# Design review: a nanobody against beta-hydroxyacyl-ACP dehydratase

The target is a beta-hydroxyacyl-ACP dehydratase from Hyphomicrobiales, a member of an enzyme family involved in bacterial fatty acid synthesis.

Target sequence: MRLEYFQMLDGIERLDTAGSICAIASVPAASSVFEGHFPGHPIVPGVLLLETMAQASGYMLLALDGFRRMPFFAKATEVNFRSFVRPGDRLSIEAERVHDGSGYVVTRGTIRRGGARVCDAQMMFRLVAFPSPELERHVRSEGVRLSFLSPAEASDG

Starting nanobody (VHH): DVQLVESGGGLVQPGGSLRLSCAASGRTFSDYSMGWFRQAPGKEREFVVAISFRGLRYDAVSLEGRFTISRDNAKNTVYLQINSLRPEDTAVYYCASTRSGNVRRIVDPKYYDYWGQGTLVTVSS

Predicted structure:
């Protein structure tokens, strides 16, 4: 995880072709985020845990769609923060597609630490055309970093 | 060119387990995603599992997690662990390689460049 950079996933371990994903992340020992949240008591902000589940959902949807459309995070419901997440924690992030609508998808995300659930949410994404070629190139570059695309496949557009 | 040789097939009882191996020879094993496919008599070759060149695993959900792929780049070998074997798992199992990481291509046999000869798994009821 690079919290100040909003790069929340370190890797993807598994993708089920019917619509589920398992990702991993390790909370860094130091970050500028922890300097403010909270001095002397570093805790990952809950909104960044939600963002983590949203990124796992988003990359699952991109991969299953062949990187054709961009999932824009439109709504979160039933968000539960069950325990604090601290520097050094090793997280597993699971997301699954629970409903596929006209132009939108609903997912359920869960973060675990050592098998214990630390947070979960329901999320909705709109599937839209990439707003620019620059954003599409960036997203495909992340697809290469996370192993969803080969370098040659990232340039196929 | 890459040569692929499967081993570990045989006759097993329902509920048993089996581990298949796929030995790769030739250049640059670590540049390839590796997949396992199977073909029962009279049926089309179907996707089972794959592992990308960076270790991302792809599963067919219809197999309920009973099939686990792994790779050992030091030995140029891919493994398929099959648990809770059922009579419908009877098939010839093929190892294959592709340069793709794209899930739409990884599940499709036409995007695989190199194939093994297959190893027969028989689950008797």
């Amino acid at each position: 995880m690079r919290l100040e950079y909003f790069q929340m996933l370190d890797g993807i371990e598994r993708l089920d072709t019917a619509g589920s994903i398992c990702a991993i992340a390790s909370v860094p020992a130091a970050s500028s985020v922890f300097e403010g949240h909270f001095p002397g008591h570093p805790i990952v902000p809950g909104v960044l845990l939600l963002e983590t589940m949203a990124q796992a959902s988003g990359y699952m949807l991109l991969a299953l769609d062949g990187f054709r459309r961009m999932p824009f995070f439109a709504k979160a419901t039933e968000v539960n923060f069950r325990s604090f997440v601290r520097p050094g924690d090793r997280l597993s992030i699971e997301a699954e597609r629970v409903h596929d609508g006209s132009g939108y998808v609903v997912t359920r995300g869960t973060i675990r630490r050592g098998g214990a659930r630390v947070c979960d949410a329901q999320m909705m994404f709109r599937l839209v055309a990439f707003p620019s070629p620059e954003l599409e190139r960036h997203v495909r570059s992340e697809g290469v970093r996370l192993s969803f695309l080969s370098p040659a496949e990232a340039s196929d557009g | 060119d890459v040569q692929l040789v499967e081993s570990g097939g045989g006759l097993v009882q329902p509920g048993g387990s089996l581990r298949l191996s796929c030995a790769a020879s030739g250049r640059t094993f670590s540049d390839y995603s590796m997949g396992w496919f199977r073909q029962a008599p009279g049926k089309e070759r179907e996707f089972v599992v794959a592992i990308s060149f960076r270790g991302l695993r792809y599963d067919a959900v219809s197999l309920e997690g009973r099939f686990t792929i792994s790779r050992d780049n030091a030995k140029n070998t891919v493994y398929l662990q099959i648990n809770s074997l059922r009579p419908e798992d009877t098939a010839v199992y093929y190892c294959a390689s592709t340069r793709s990481g794209n899930v739409r291509r990884i599940v499709d046999p036409k995007y695989y460049d190199y194939w093994g000869q297959g190893t027969l798994v028989t689950v008797s009821s």

Numbering is sequential along each chain and follows no antibody scheme. The site on the target has three parts: a strand and loop from Ile12 to Ala18, a helix end around Ala63 and Leu64, and a stretch of helix and loop from Val144 onward. The binder's CDR2 pairs with the strand, while its CDR3 reaches the other two parts.

All structures and outcomes here are computed rather than measured, and each shift in binding reflects how a structure prediction model rates the interface. Each round is built on and compared with the reference, the best design so far.

## 1. Arg105 to Glu

Under Arg105 to Glu in CDR3, the binder's predicted affinity moves sharply downward. Arg105 forms a salt bridge with target Glu153, whereas the variant cannot be placed reliably on the target. Replacing an attraction with two opposed acids is the likely cause, and Arg105 stays.

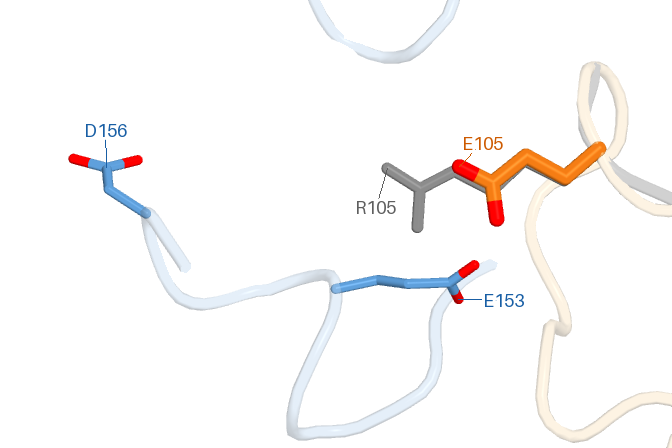
Arg105 to Glu near target Glu153 and Asp156, with the old side chain gray, the new one orange and target residues blue. Throughout, dashed lines are the polar contacts of just the one model drawn; the description keeps to bonds found in a majority of the models.

## 2. Ser100 to Leu

The Ser100 to Leu variant is predicted to engage the target more strongly than the reference does. This CDR3 position trades a hydrogen bond to target Glu153 for packing against the same residue, which suggests that a larger side chain covers it usefully. The variant becomes the reference.

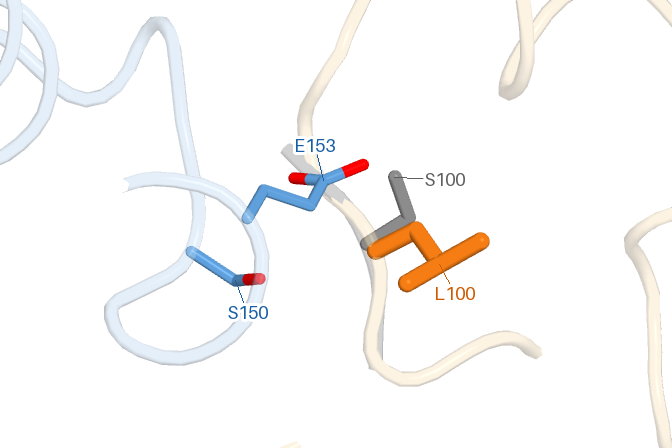
Ser100 to Leu beside target Ser150 and Glu153.

## 3. Leu56 to Ser

With Leu56 to Ser introduced in CDR2, predicted affinity falls. Leucine lies against target Ile12, Arg14, Ser147 and Phe148, while serine reaches only Ile12, adding a hydrogen bond to its backbone. Binder Asn102 also loses its backbone bond to Phe148. The new bond apparently cannot repay the lost nonpolar contact, and Leu56 stays.

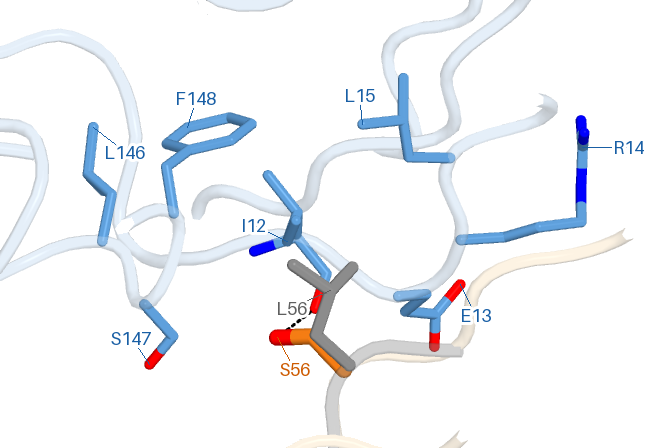
Leu56 to Ser among target Ile12, Arg14, Ser147 and Phe148.

## 4. Leu56 to Ile and Ile106 to Leu

Under Leu56 to Ile and Ile106 to Leu, modelled affinity hardly moves. Ile56 keeps target Ile12 and Ser147 but gives up Arg14 and Phe148, and CDR3 position 106 makes no lasting contact in either form. Binder Phe53 gains contact with target Leu149, while binder Tyr58 loses its hydrogen bond to the Ser147 backbone. Neither change is kept.

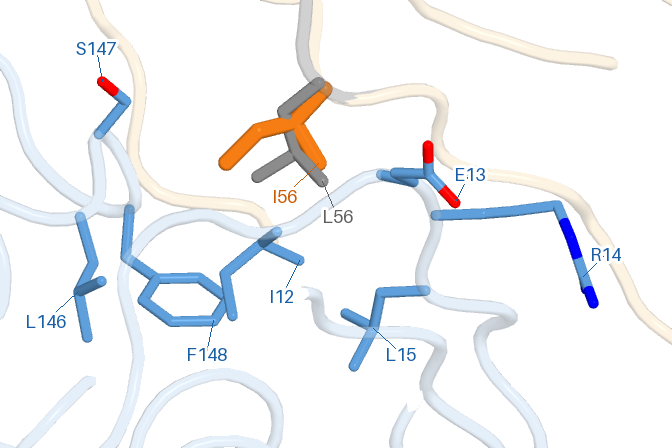
Leu56 to Ile among target Ile12, Arg14, Ser147 and Phe148.

## 5. Arg105 to Tyr

The Arg105 to Tyr variant is expected to bind far less strongly than the reference. Arginine here bridges to both Glu153 and Asp156 of the target, whereas tyrosine only grazes Glu153. Binder Tyr58 and Arg104 also lose hydrogen bonds to the target backbone. Together with round 1, this points to a need for positive charge, and Arg105 remains.

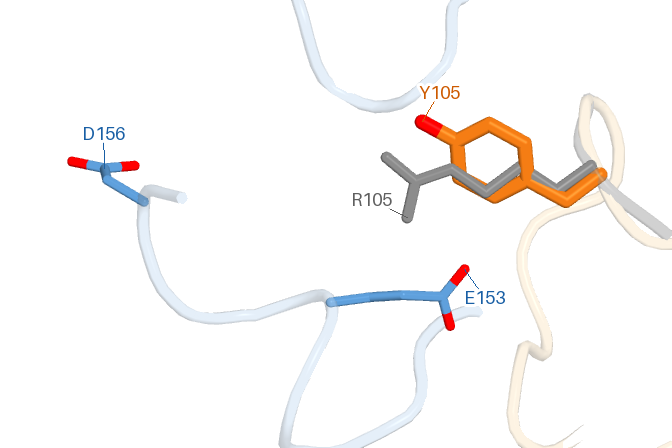
Arg105 to Tyr near target Glu153 and Asp156.

## 6. Arg57 to Ile, Leu100 to His and Gly101 to Val

With Arg57 to Ile, Leu100 to His and Gly101 to Val introduced, predicted affinity rises. In CDR2, Ile57 keeps the backbone pairing with target Glu13 and Leu15 and rests against Arg14, where arginine brings a like charge close. In CDR3, His100 both packs against and hydrogen-bonds to target Glu153, and Val101 adds contact with target Leu149 and Ser150.

Binder Phe53 and Leu56 lose some packing in exchange. Each change is chemically plausible, but this round cannot divide the credit. All three enter the reference.

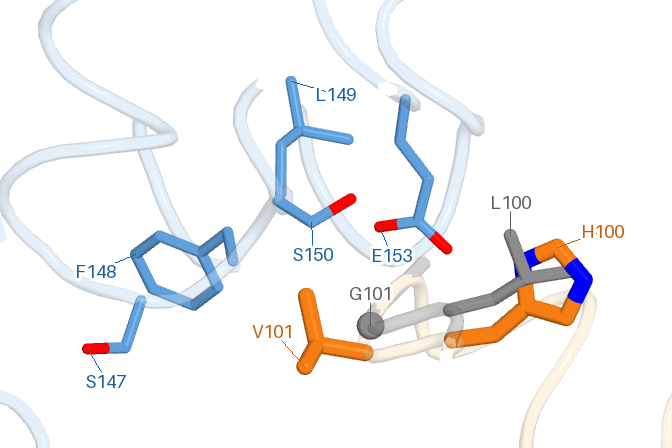
Gly101 to Val and Leu100 to His beside target Leu149, Ser150 and Glu153.

## 7. Leu56 to Ile

Under Leu56 to Ile alone, computed affinity stays about level. Isoleucine keeps target Ile12 and exchanges Glu13 and Arg14 for Ser147, while binder Tyr58 settles against target Leu15. Either aliphatic isomer seems to serve, and the reference keeps leucine.

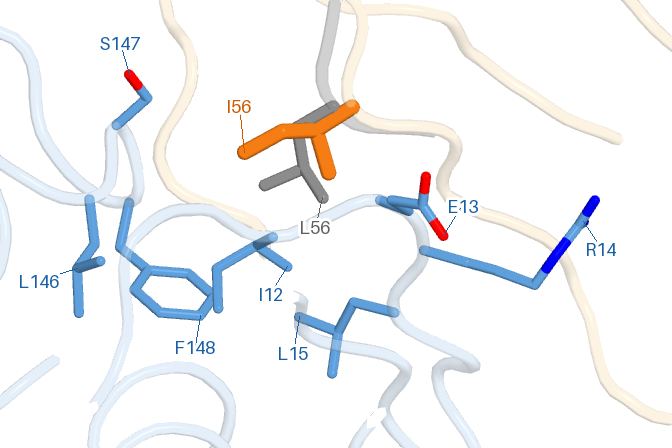
Leu56 to Ile with target Ile12, Glu13, Arg14 and Ser147.

## 8. Leu56 to Ile, His100 to Leu and Asn102 to Ser

The variant with Leu56 to Ile, His100 to Leu and Asn102 to Ser is predicted to engage the target much less strongly. Leu100 lacks histidine's hydrogen bond to target Glu153, and Ser102 in CDR3 gains a bond to that residue but loses contact with target Leu149. Ile56 remains well packed and is neutral alone, so suspicion falls on the CDR3 pair. The reference stands.

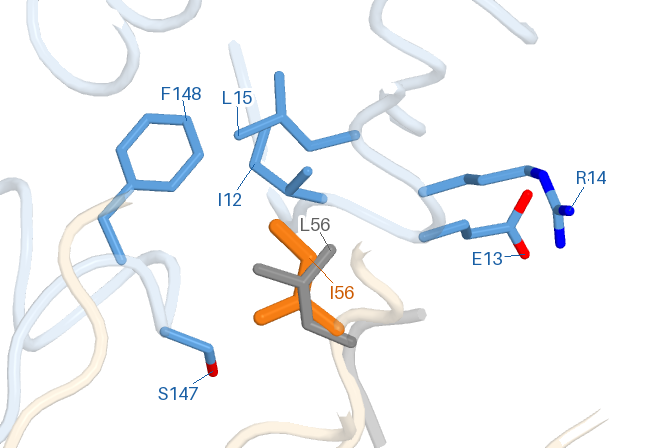
Leu56 to Ile against target Ile12, Arg14, Ser147 and Phe148.

## 9. Ile57 to Arg and His100 to Leu

With Ile57 to Arg and His100 to Leu introduced, predicted affinity falls steeply. The strand pairing survives, but a positive charge returns beside target Arg14 and histidine's hydrogen bond to target Glu153 disappears. At least one of these two round 6 positions therefore seems to matter, and both reversions are dropped.

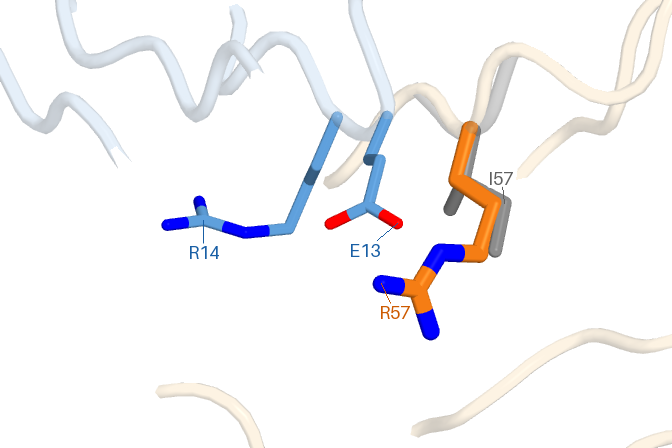
Ile57 to Arg beside target Glu13 and Arg14.

## 10. Ile57 to Trp and Arg104 to Trp

Under Ile57 to Trp and Arg104 to Trp, modelled affinity moves far downward. Trp57 retains isoleucine's contacts. In CDR3, Trp104 leans on target Leu64 but loses arginine's hydrogen bond to that backbone and its contact with target Gly66. Binder Val103 also leaves target Ala63, and binder Asp59 comes close to the like charge of target Asp16. The bulky rings may disturb the fit, and neither is kept.

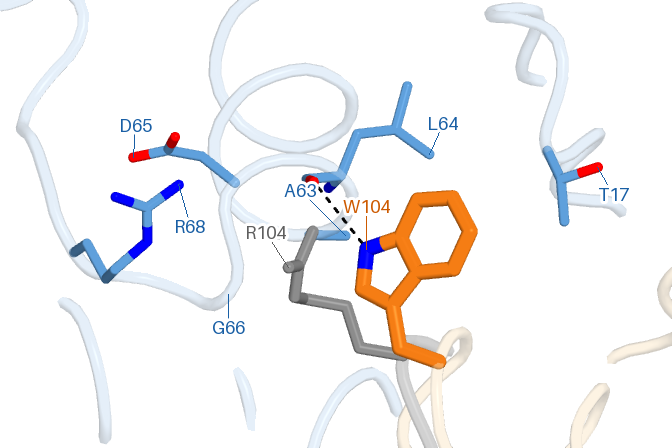
Arg104 to Trp near target Ala63, Leu64 and Gly66.

## 11. Leu56 to Ala, Ile57 to Tyr and Tyr58 to Ala

The variant with Leu56 to Ala, Ile57 to Tyr and Tyr58 to Ala is expected to bind far more weakly. In the reference, Leu56 and Ile57 cover the target strand, and Tyr58 lightly brushes target Leu15 and Ser147. The variant has no dependable modelled position, so lost CDR2 packing is only a possible explanation. The reference is unchanged.

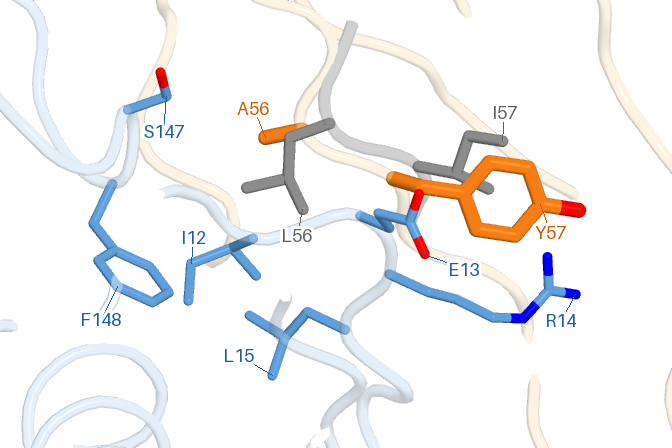
Ile57 to Tyr and Leu56 to Ala, overlaid on the reference pose, near target Ile12, Glu13 and Arg14.

## 12. Asp59 to Gly and Val103 to Ile

With Asp59 to Gly in CDR2 and Val103 to Ile in CDR3, predicted affinity rises. Gly59 gives up a salt bridge to target Arg14, keeps the backbone pairing with Leu15 and Thr17, and adds a backbone hydrogen bond to Asp16. Ile103 retains target Leu15, Ala63 and Leu64 and also reaches Thr17.

Fuller packing or removal of an acid near Asp16 could explain the gain, but neither is tested alone. Both changes are carried forward.

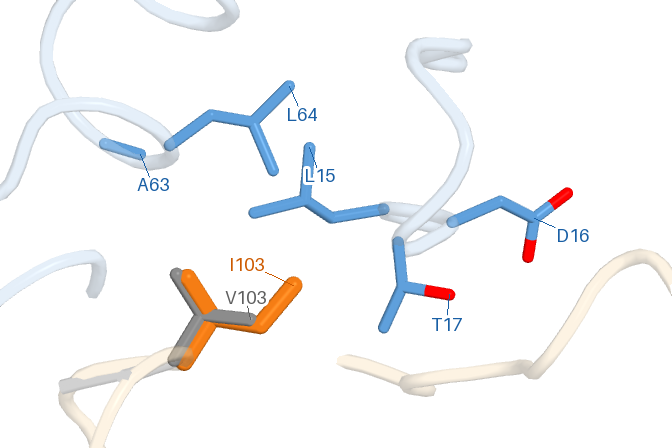
Val103 to Ile among target Leu15, Thr17, Ala63 and Leu64.

## 13. Ile57 to Lys and Arg104 to Ser

Under Ile57 to Lys and Arg104 to Ser, computed affinity moves downward. Lys57 holds the backbone pairing but no longer rests on target Arg14. Ser104 has no persistent contact, probably being too short to reach the backbone of target Leu64. Either loss could be responsible, and both changes are discarded.

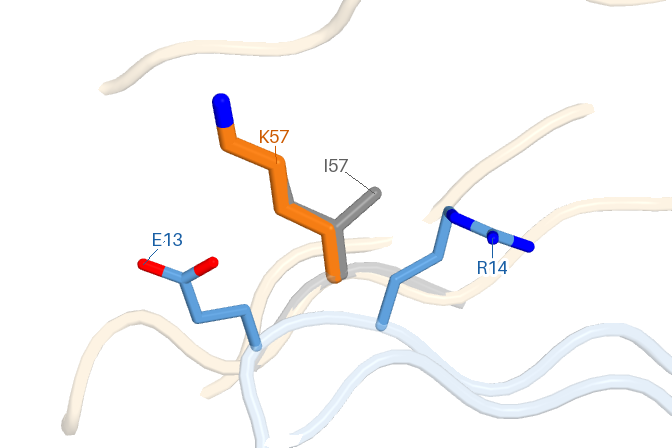
Ile57 to Lys beside target Glu13 and Arg14.

## 14. Val101 to Gly

The Val101 to Gly variant is predicted to engage the target far less strongly than the reference. Glycine keeps the backbone hydrogen bond to target Glu153 but loses the packing against Leu149 and Ser150. Among other shifts, binder Arg54 loses a hydrogen bond to target Ser147, and binder Arg104 approaches the like charge of target Arg68. This single change isolates the value of Val101, which may both cover the target loop and stiffen CDR3. Valine stays.

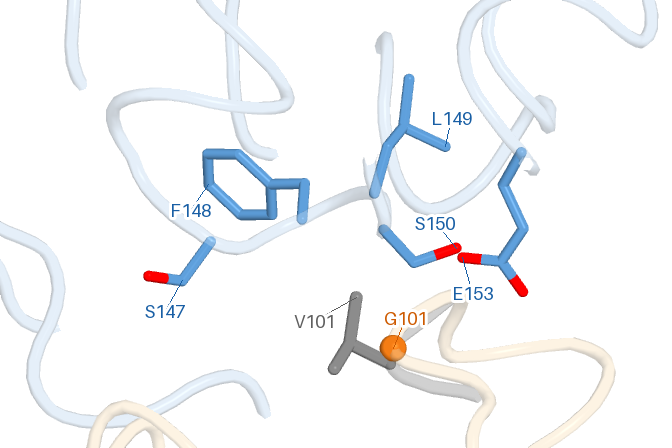
Val101 to Gly beside target Leu149, Ser150 and Glu153.

## 15. Leu56 to Asp and Arg104 to Ser

With Leu56 to Asp and Arg104 to Ser introduced, predicted affinity falls a long way. No trustworthy pose emerges. Aspartate would put a charge where leucine covers target Ile12, and serine would probably again miss target Leu64. Neither change is adopted.

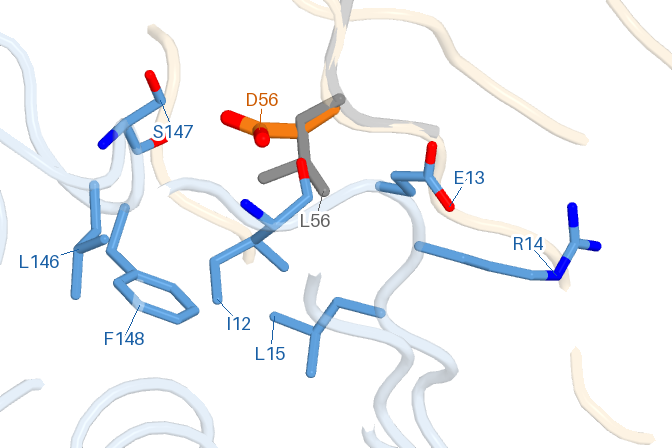
Leu56 to Asp, overlaid on the reference pose, near target Ile12, Glu13 and Arg14.

## 16. Asn102 to Ile

Under Asn102 to Ile, modelled affinity moves downward. Isoleucine keeps the contact with target Leu149 and the backbone hydrogen bond to Glu153, and adds packing against the latter. The contacts do not explain the decline. Asn102 stays.

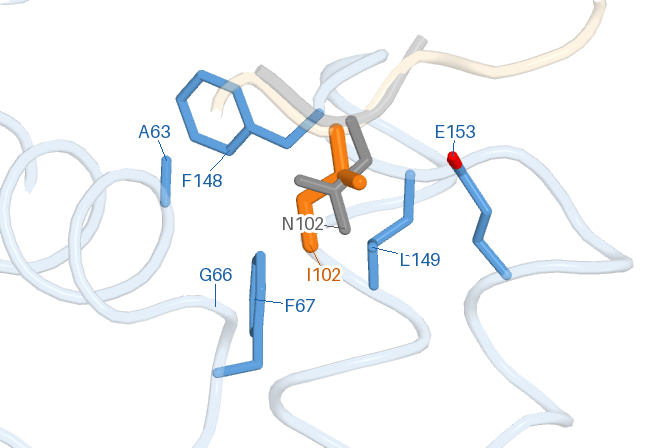
Asn102 to Ile near target Phe148, Leu149 and Glu153.

## 17. Ile57 to Trp, Gly59 to Ile and Asn102 to Lys

The variant with Ile57 to Trp, Gly59 to Ile and Asn102 to Lys is expected to bind much less strongly. In the reference, the first two positions pair with the target's strand region and the third touches target Leu149 and Glu153. Larger side chains may crowd these places, but without a reliable pose the cause remains open. None is kept.

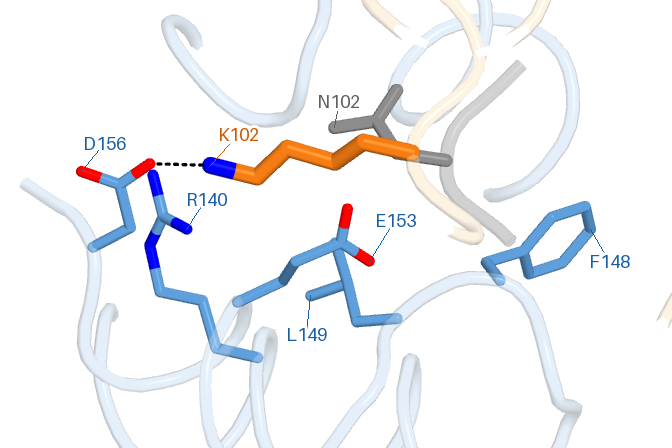
Asn102 to Lys near target Phe148, Leu149 and Glu153.

## The resulting design

The best design overall comes from round 12. It differs from the start by Arg57 to Ile, Asp59 to Gly, Ser100 to His, Gly101 to Val and Val103 to Ile. Its predicted binding is far better than the starting nanobody's, and its interface is modelled with confidence.

Final sequence: DVQLVESGGGLVQPGGSLRLSCAASGRTFSDYSMGWFRQAPGKEREFVVAISFRGLIYGAVSLEGRFTISRDNAKNTVYLQINSLRPEDTAVYYCASTRHVNIRRIVDPKYYDYWGQGTLVTVSS

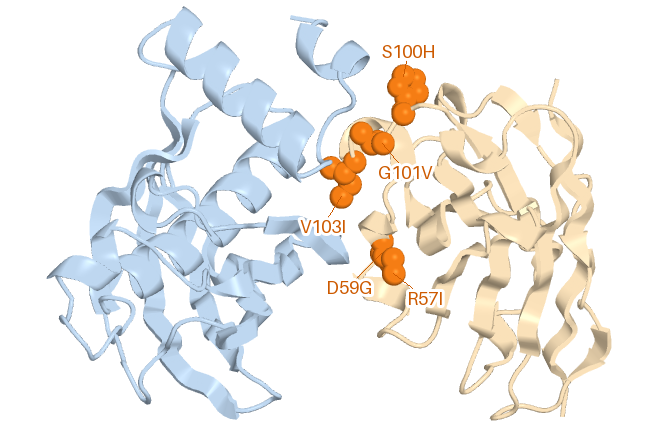
The final complex, with the target pale blue, the binder pale orange and side chains that differ from the start as orange spheres.

## What this target wants from a binder

The predictions favor a CDR2 whose backbone, at positions 57 and 59, pairs with target Glu13, Leu15 and Thr17. They favor leucine or isoleucine at binder position 56, against target Ile12. Isoleucine at 57 and glycine at 59 also fare well, though only as parts of combined changes.

In CDR3, the clearest predicted preferences are valine at 101, over target Leu149 and Ser150, and arginine at 105, facing the acidic Glu153 and Asp156. Asparagine is preferred to isoleucine at 102. Combined changes support histidine at 100 for target Glu153, isoleucine at 103 for the patch around target Leu15 and Leu64, and arginine at 104 for the Leu64 backbone.

The predictions argue against removing the binder's charge at 105 or its side chain at 101, and against small or polar residues at 56. With less certainty, they also discourage positive or bulky aromatic residues at 57, and serine or tryptophan at 104.